Trial by trial: a nanobody against a C-type cytochrome

The target is a C-type cytochrome from Azoarcus taiwanensis, possibly one domain of it.

Target sequence: MIAVGLSLPAAQAAEWLPTVFTFGASSAVAADIAKGEELAPRCVACHGAGGNSTIPKYPRLCGQHEEYLLKSMLAFRDGQRDDPEMAPQVMIYEDEDLAGLAAYFAAQKCE

Starting design, a nanobody: QVQLVESGGGLVQPGGSLRLSCAASGSILELYVSGWYRQAPGKQRELVAHIYDSGRTRYADSVKGRFTISRDNAKNTVYLQMNSLKPEDTAVYYCNEAEEVYDGYGGGYPLFKFSWGQGTQVTVSS

Predicted starting complex, target first:
């Protein structure tokens, strides 16, 4: 008598490693702030020191949500948001630079 | 002010290749980054590739592994080699350069302006 058992492979239960369960930005954002501070003077002509623009056509950036700032700058660089003044300013930056700028301006207080 | 002229577009079958050129001329200031963008009918313009003065490159996910951006500084020309072309690559392709311009309100830091080419049509059709 021969019993041939066929077993199915166990179903894979783990499909995704949730590294984003934490609320808000990671602590890597704090390191990026120093890089953003180094780059921020390039933004002052239009957006003001600390993102406190006084020129009506240039939005204030101070205290803006970090995720929105990053998303917006990436959209300008990718060509999804079109502005002939802003888009060239972000084209020169890599992802890490833009992440740092977003963290920096999000941390600024509006005056 | 720099002038950009694209060339190399055309009609090609799926799986084919084209090489686009973007020749820069005129008053050439310091150029930090060059790019290729494309716009299909009824769609927004989208990034295809960047090349920085360091030689680093970036690609849209849709073209990675198929397209290669390169630069010949001696000729002031940026190339886009397009291999394994697909119908969804059909678009007008524009090159641009982030040109450093006058200090304006820059406080000693450069400001940038895009210079755009006129565009070259790429059509991938069986």
């Amino acid at each position: 008598m021969i019993a041939v058992g066929l077993s199915l492979p166990a179903a894979q239960a783990a499909e995704w490693l949730p590294t984003v369960f934490t609320f808000g930005a990671s602590s890597a954002v704090a390191a990026d702030i120093a890089k953003g501070e180094e780059l921020a003077p390039r933004c002052v002509a239009c957006h003001g020191a600390g993102g406190n623009s006084t020129i009506p056509k240039y939005p204030r950036l101070c205290g803006q949500h970090e995720e929105y700032l990053l998303k917006s700058m990436l959209a300008f660089r990718d060509g999804q948001r079109d502005d002939p003044e802003m888009a060239p300013q972000v084209m020169i930056y890599e992802d890490e630079d833009l992440a740092g700028l977003a963290a920096y301006f999000a941390a600024q207080k509006c005056e | 002010q720099v002038q950009l002229v694209e060339s190399g577009g055309g009609l090609v079958q799926p799986g084919g290749s084209l090489r686009l050129s973007c020749a820069a001329s005129g008053s050439i200031l310091e150029l930090y980054v060059s790019g290729w963008y494309r716009q299909a009918p009824g769609k927004q313009r989208e990034l295809v590739a960047h090349i920085y003065d360091s030689g680093r490159t970036r690609y849209a996910d849709s073209v990675k592994g198929r397209f290669t951006i390169s630069r010949d500084n001696a000729k002031n020309t940026v190339y886009l080699q397009m291999n394994s072309l697909k119908p969804e690559d059909t678009a007008v392709y524009y090159c641009n350069e982030a040109e450093e311009v006058y200090d304006g309100y820059g406080g000693g830091y450069p400001l940038f302006k895009f210079s755009w080419g006129q565009g070259t049509q790429v059509t991938v059709s069986s």

Every structure and binding effect described here is computed from predicted structures; none has been measured. Residues are numbered sequentially along each chain, not by an antibody scheme.

Trial 1 puts Y105F/F114Y into the starting design, both in CDR3. The pair is predicted to strengthen binding, so it becomes the current lead. Tyr105 only grazes the target's Ala45, while Phe105 rests against Ala45 and Cys46. At 114, Tyr keeps the neighbors Phe had: the target's Ala87, Pro88 and Met91. The closer fit at 105 may help, but the two mutations are not separated.

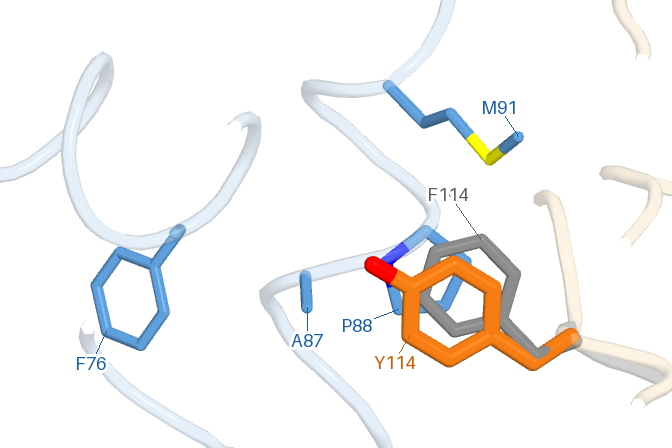
Close-up of F114Y with the target's Phe76, Ala87, Pro88 and Met91; the old side chain is gray, the new one orange and the target's residues blue. Each close-up shows one of several predicted models, with close polar atoms joined by dashes; some don't hold up in repeat predictions, and the text doesn't count them.

Trial 2 makes F105Y/Y109F, again in CDR3. This is computed to be unfavorable, and the current lead stays. Tyr105 loses its hold on the target's Ala45 and Cys46. Phe109 still lies against the target's Pro41 and Arg42, as Tyr109 does, so packing alone does not show a cost there. The lost contact at 105 is the likelier reason, though only as an inference.

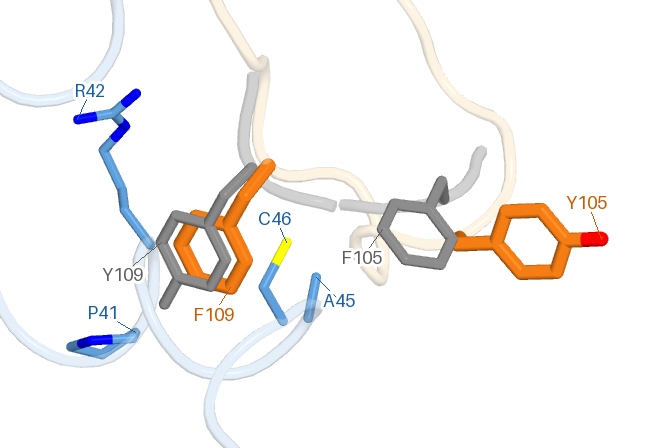
Close-up of Y109F and F105Y with the target's Pro41, Arg42, Ala45 and Cys46.

In trial 3 the mutations are V33P in CDR1 and Y114F in CDR3. Together they are predicted to weaken binding sharply, and neither is kept. In the lead, Val33 sits against the target's Met91 and Ile92, and Tyr114 against Ala87, Pro88 and Met91. The model finds no trustworthy placement for the variant, so its new contacts cannot be read. Proline's rigid ring may disturb the shape of CDR1.

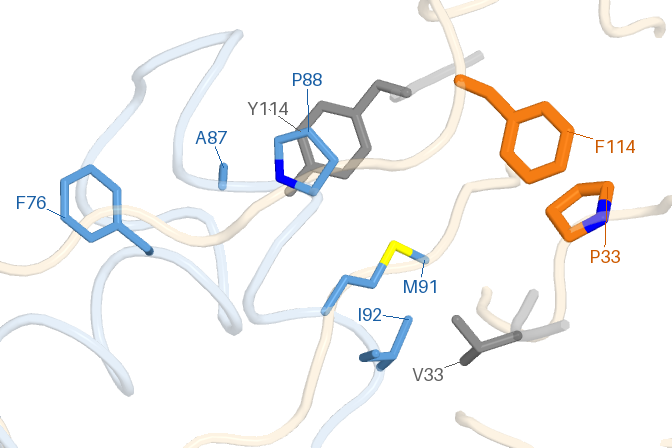
Close-up of Y114F and V33P, laid onto the earlier design's pose, with the target's Phe76, Ala87, Pro88, Met91 and Ile92.

Trial 4 pairs R58D, in CDR2, with Y114F. The result is computed to be strongly unfavorable, and the current lead is unchanged. Arg58 lies along the target's Arg77, a like charge. On paper, Asp should ease that repulsion, yet the prediction goes the other way, and again the binding pose is uncertain. Perhaps the shorter Asp gives up packing that the long Arg provides.

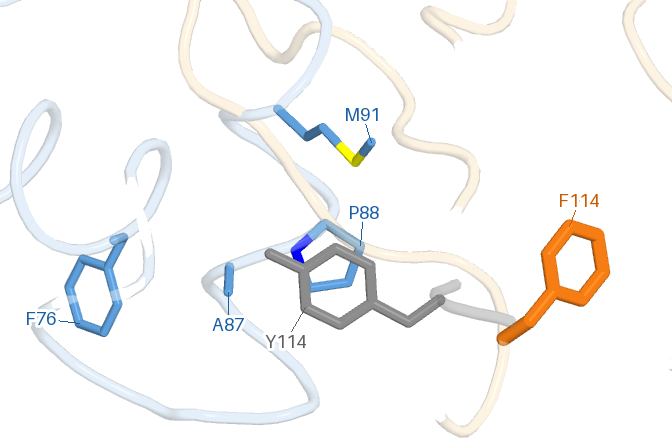
Close-up of Y114F, laid onto the earlier design's pose, with the target's Phe76, Ala87, Pro88 and Met91.

V33P returns in trial 5, this time with Y109F. The pair is predicted to weaken binding by a large margin, so the lead holds. Val33 touches the target's Met91 and Ile92, Tyr109 its Pro41 and Arg42, and no reliable pose shows what replaces them. V33P has now fared badly beside two different partners, which fits the idea that proline suits this CDR1 position poorly.

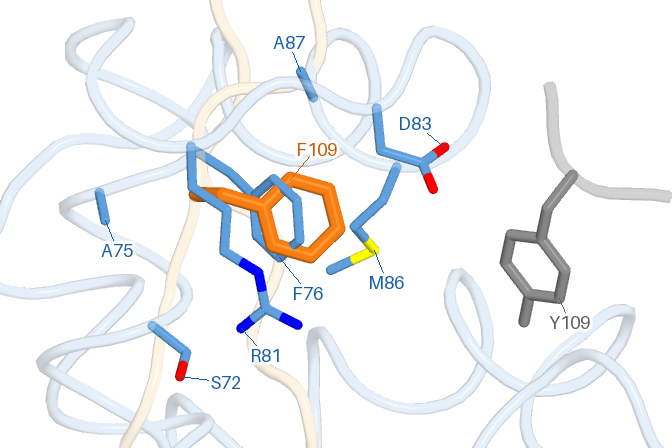
Close-up of Y109F, laid onto the earlier design's pose, with the target's Ser72, Ala75, Phe76, Arg81, Asp83, Met86 and Ala87.

Trial 6 brings Y52F in CDR2 and Y114A in CDR3. It is computed to be favorable, and both mutations enter the current lead. Phe52 keeps Tyr52's contact with the target's Glu94 and adds Ile92, a greasy partner for a greasy ring. Ala114 touches only Pro88, giving up Ala87 and Met91. Elsewhere, the binder's Tyr37 settles against the target's Asp78 and Gly79, and the Arg58 side chain hydrogen-bonds to the backbone of Tyr93. The smaller Ala114 may leave room for a better overall fit.

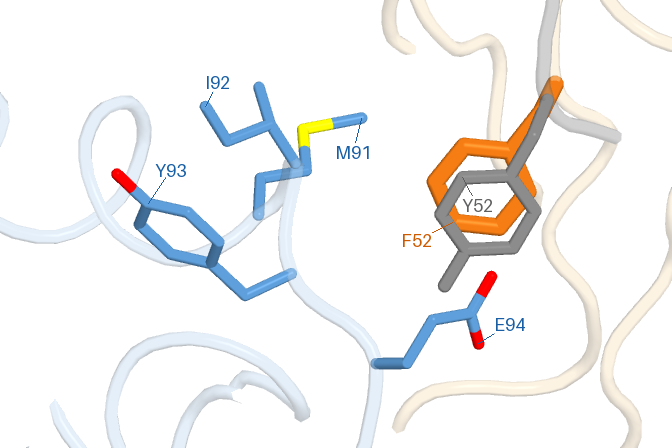
Close-up of Y52F with the target's Met91, Ile92, Tyr93 and Glu94.

Trial 7 trims CDR3 with F112V/A114G. Binding is predicted to weaken greatly, and the lead stands. Phe112 rests on the target's Pro88 and Ile92, while its backbone hydrogen-bonds to Gln89; Ala114 touches Pro88. No dependable pose emerges for the variant. Val offers less surface than Phe, and Gly adds backbone freedom, so either could plausibly contribute.

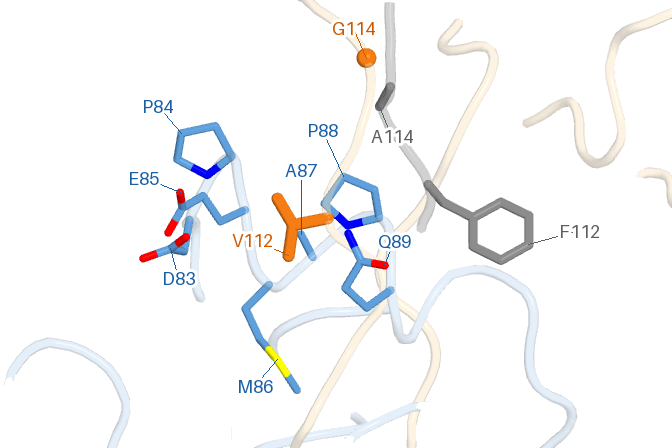
Close-up of F112V and A114G, laid onto the earlier design's pose, with the target's Asp83, Pro84, Glu85, Met86, Ala87, Pro88 and Gln89.

Trial 8 tests F52S/F105Y. The pair is computed to be strongly unfavorable and is dropped. Ser52 reaches neither the target's Ile92 nor its Glu94, and Tyr105 merely brushes Ala45. Two other contacts vanish: His50 with the target's Met91, and Arg58 with the backbone of Tyr93. A small polar Ser probably cannot replace an aromatic ring beside Ile92.

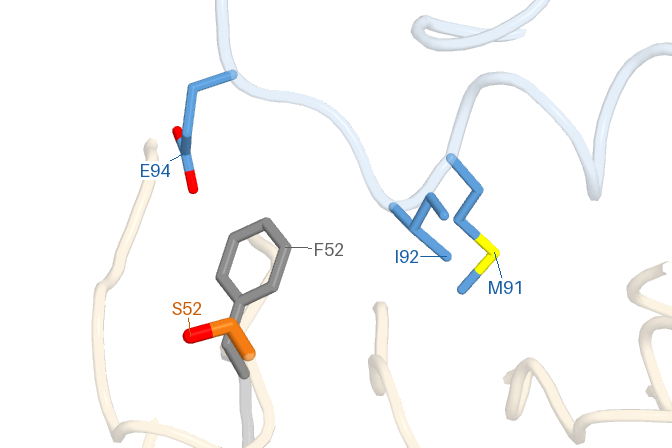
Close-up of F52S with the target's Met91, Ile92 and Glu94.

In trial 9, R56Y in CDR2 joins F112E in CDR3. A large loss of binding is predicted, so the lead is retained. Arg56 forms a salt bridge with the target's Glu94, which an uncharged Tyr cannot do. Glu112 would place a negative charge where Phe meets Pro88 and Ile92. Both are plausible harms, but the variant has no well-defined pose to confirm them.

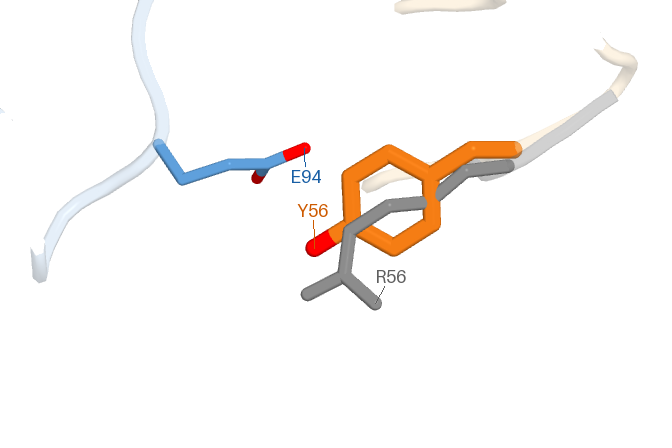
Close-up of R56Y, laid onto the earlier design's pose, with the target's Glu94.

Trial 10 changes CDR3 twice, with Y109R/F112S. This is computed to be highly unfavorable, and the lead does not move. Arg109 would bring positive charge close to the target's Arg42, where Tyr109 now lies, and Ser112 would take away the ring beside Pro88 and Ile92. With no confident placement, the two effects cannot be told apart.

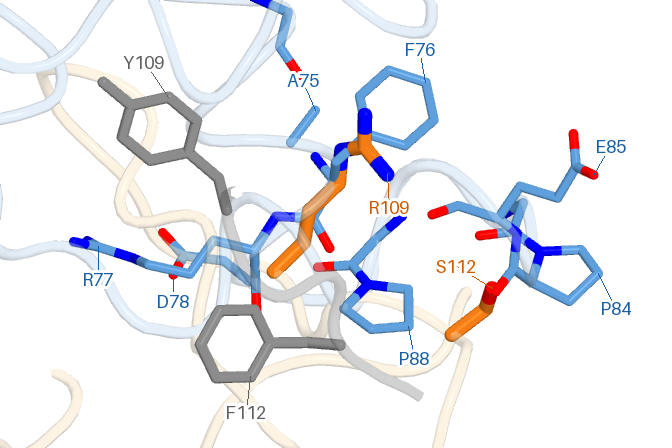
Close-up of F112S and Y109R, laid onto the earlier design's pose, with the target's Ser72, Ala75, Phe76, Arg77, Asp78, Asp83, Pro84, Glu85, Ala87 and Pro88.

Trial 11 moves to the end of CDR1 with S34A/G35A. These mutations look tiny, but they are predicted to weaken binding severely, and the lead remains. Ser34 and Gly35 only skim the target's Met91, so lost contact is a poor explanation. An added methyl at Gly35 may disturb tight packing inside the nanobody, though the unclear pose leaves this open.

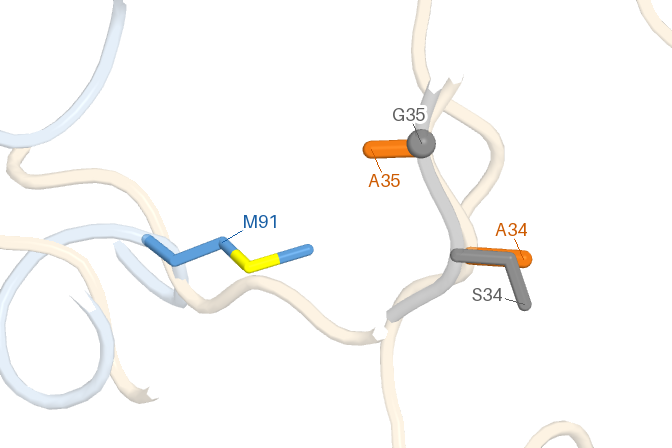
Close-up of S34A and G35A, laid onto the earlier design's pose, with the target's Met91.

Trial 12 introduces F105S/K113Y in CDR3. It is predicted to strengthen binding, and the pair is carried forward. Ser105 hardly meets the target's Ala45, where Phe105 was packed, and residue 113 grazes Pro88 as either Lys or Tyr. The visible gains are at the binder's Arg45, whose side chain hydrogen-bonds to the backbone of the target's Gly79 and whose backbone hydrogen-bonds to Gln80. These may outweigh the packing lost at 105, which therefore looks dispensable.

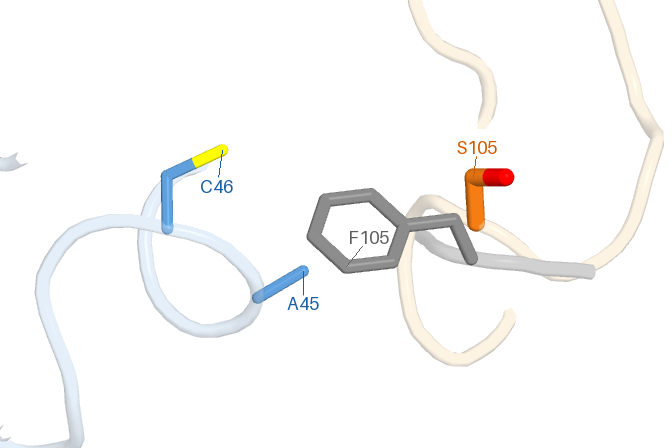
Close-up of F105S with the target's Ala45 and Cys46.

Trial 13 combines G106R/Y109F. The outcome is computed to be strongly unfavorable, and the lead is kept. Yet the contacts look good: Arg106 lies on the target's Ala45, Phe109 still covers Pro41 and Arg42, and the binder's Glu100 gains a salt bridge with Arg42. The contacts do not explain the loss; replacing a flexible Gly may strain the loop.

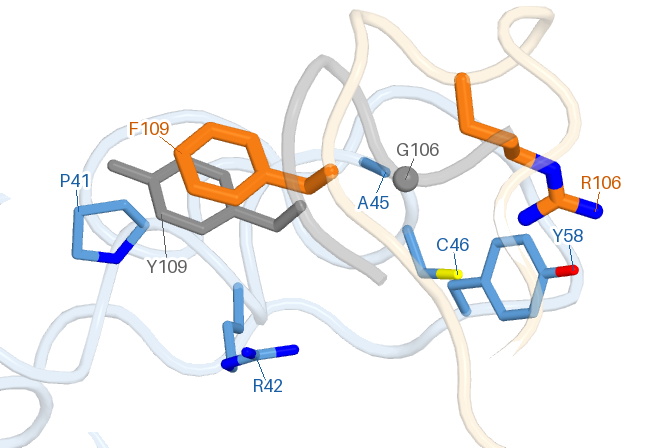
Close-up of Y109F and G106R with the target's Pro41, Arg42, Ala45, Cys46 and Tyr58.

Trial 14 applies L31A in CDR1 and F52S in CDR2. Binding is predicted to drop heavily, so both are discarded. Residue 31 has no lasting target contact before or after. Ser52 loses the target's Ile92, and Arg45 loses its hydrogen bond to the backbone of Gly79. As in trial 8, losing the aromatic ring at 52 is the plausible culprit.

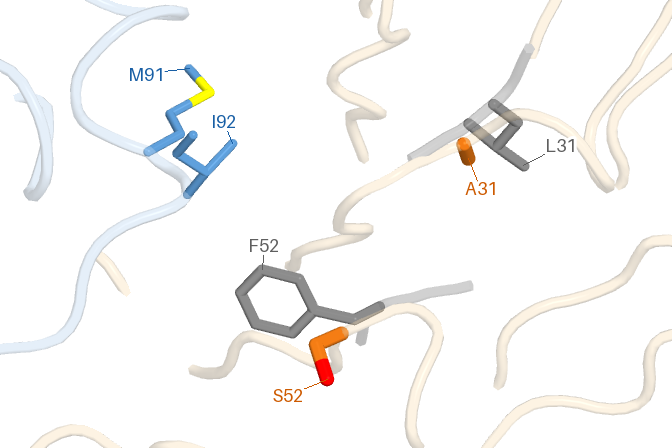
Close-up of F52S and L31A with the target's Met91 and Ile92.

Trial 15 enlarges CDR3 with L111Y/F112W. The pair is computed to be very unfavorable, and the lead stays put. Trp112 keeps Phe112's contacts, including the backbone hydrogen bond to Gln89, and adds the target's Arg42. Meanwhile the binder's Tyr37 leaves Asp78 and Gly79, and Gln44 leaves Gln80. Trp's extra bulk may shift the binder away from that loop.

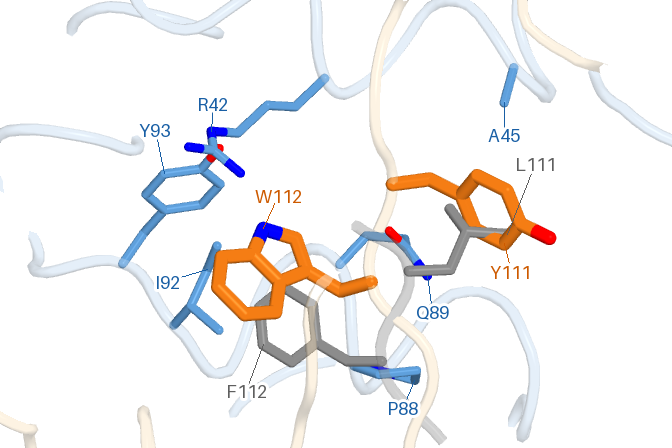
Close-up of F112W and L111Y with the target's Arg42, Ala45, Pro88, Gln89, Ile92 and Tyr93.

Trial 16 makes G35S in CDR1 and L111I in CDR3. A large weakening is predicted, and the lead is unchanged. Ile111 grazes the target's Gln89 just as Leu111 does. The losses lie elsewhere: His50 from Met91, and the side-chain hydrogen bonds of Arg45 and Arg58 to the backbones of Gly79 and Tyr93. A side chain at 35 may crowd its surroundings, as trial 11 also suggests.

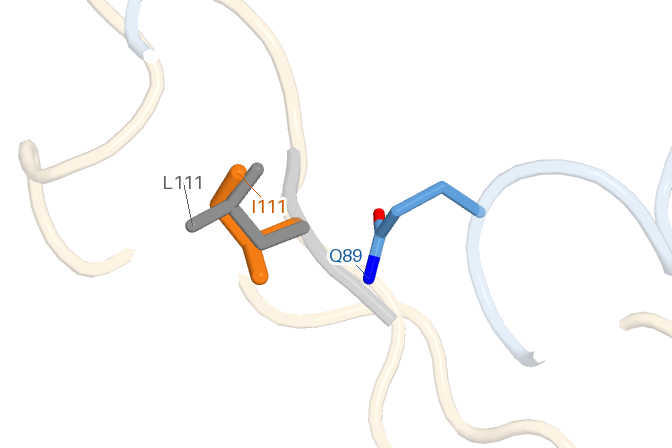
Close-up of L111I with the target's Gln89.

Trial 17 sets A98P/Y113R in CDR3. It is computed to be markedly unfavorable and goes no further. Pro98 keeps the target's Met91 and adds Ile92, while Arg113 brushes Pro88 as Tyr113 does. But Val33 loses Met91, and Tyr37 and Arg45 lose Gly79. Proline's stiffness may reshape the loop at the expense of its neighbors.

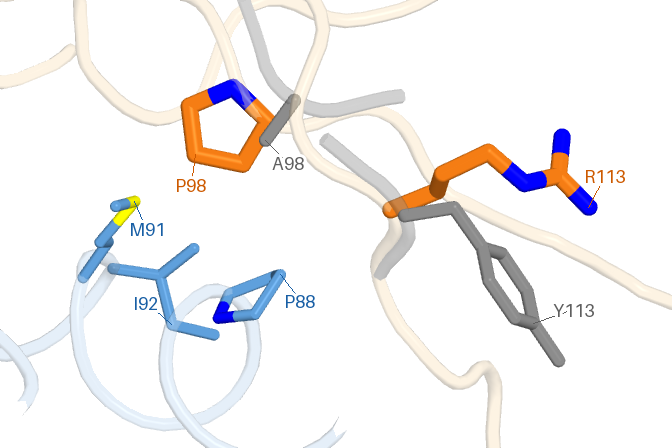
Close-up of A98P and Y113R with the target's Pro88, Met91 and Ile92.

Trial 18 joins R58Y in CDR2 to F112V in CDR3. Binding is predicted to weaken strongly, and the lead survives. Arg58 bridges to the target's Glu94, hydrogen-bonds to the backbone of Tyr93 and lies along Arg77; Tyr58 keeps none of this. Val112 still touches Pro88 and Ile92 but loses the backbone hydrogen bond to Gln89. Loss of Arg58's positive charge beside Glu94 is a likely part of the cost.

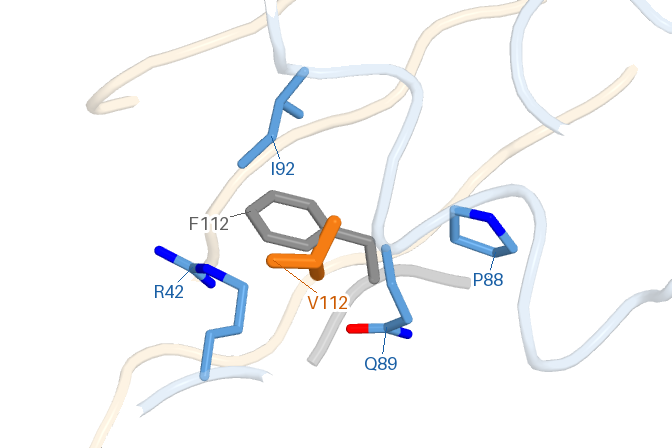
Close-up of F112V with the target's Arg42, Pro88, Gln89 and Ile92.

The best design overall is the one from trial 12. It differs from the start by Y52F/Y105S/K113Y/F114A, and its predicted binding is far stronger than the starting design's.

Best design: QVQLVESGGGLVQPGGSLRLSCAASGSILELYVSGWYRQAPGKQRELVAHIFDSGRTRYADSVKGRFTISRDNAKNTVYLQMNSLKPEDTAVYYCNEAEEVYDGSGGGYPLFYASWGQGTQVTVSS

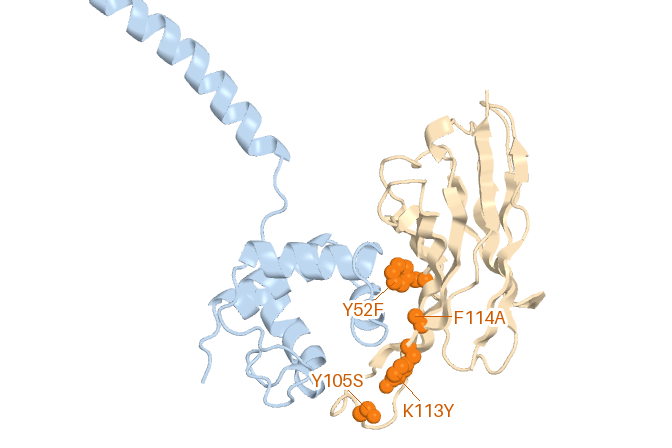
The whole final complex, with the target pale blue, the binder pale orange and the side chains that differ from the start as orange spheres.

What does this target want from a binder? The predictions favor an aromatic ring at 52 and Phe at 112, set against the greasy patch of Pro88 and Ile92. Ser at 52 fails twice, and Val, Glu, Ser and Trp all fail at 112, though always with a partner mutation. They favor Arg at 56 and 58, beside the target's Glu94, and Arg45 and Tyr37 along the loop at Asp78 to Gln80. Tyr109 suits Pro41 and Arg42; Phe there never appears in an improved design, though it is never tested alone.

Small residues do well at 105 and 114, so filling every gap with an aromatic is not the rule. The predictions speak against proline at 33 and, less surely, at 98, and against adding even a small side chain at Gly35. Finally, a variant can keep or gain contacts and still be predicted to bind far worse, as trials 13 and 15 show, so a longer contact list is not by itself a better design.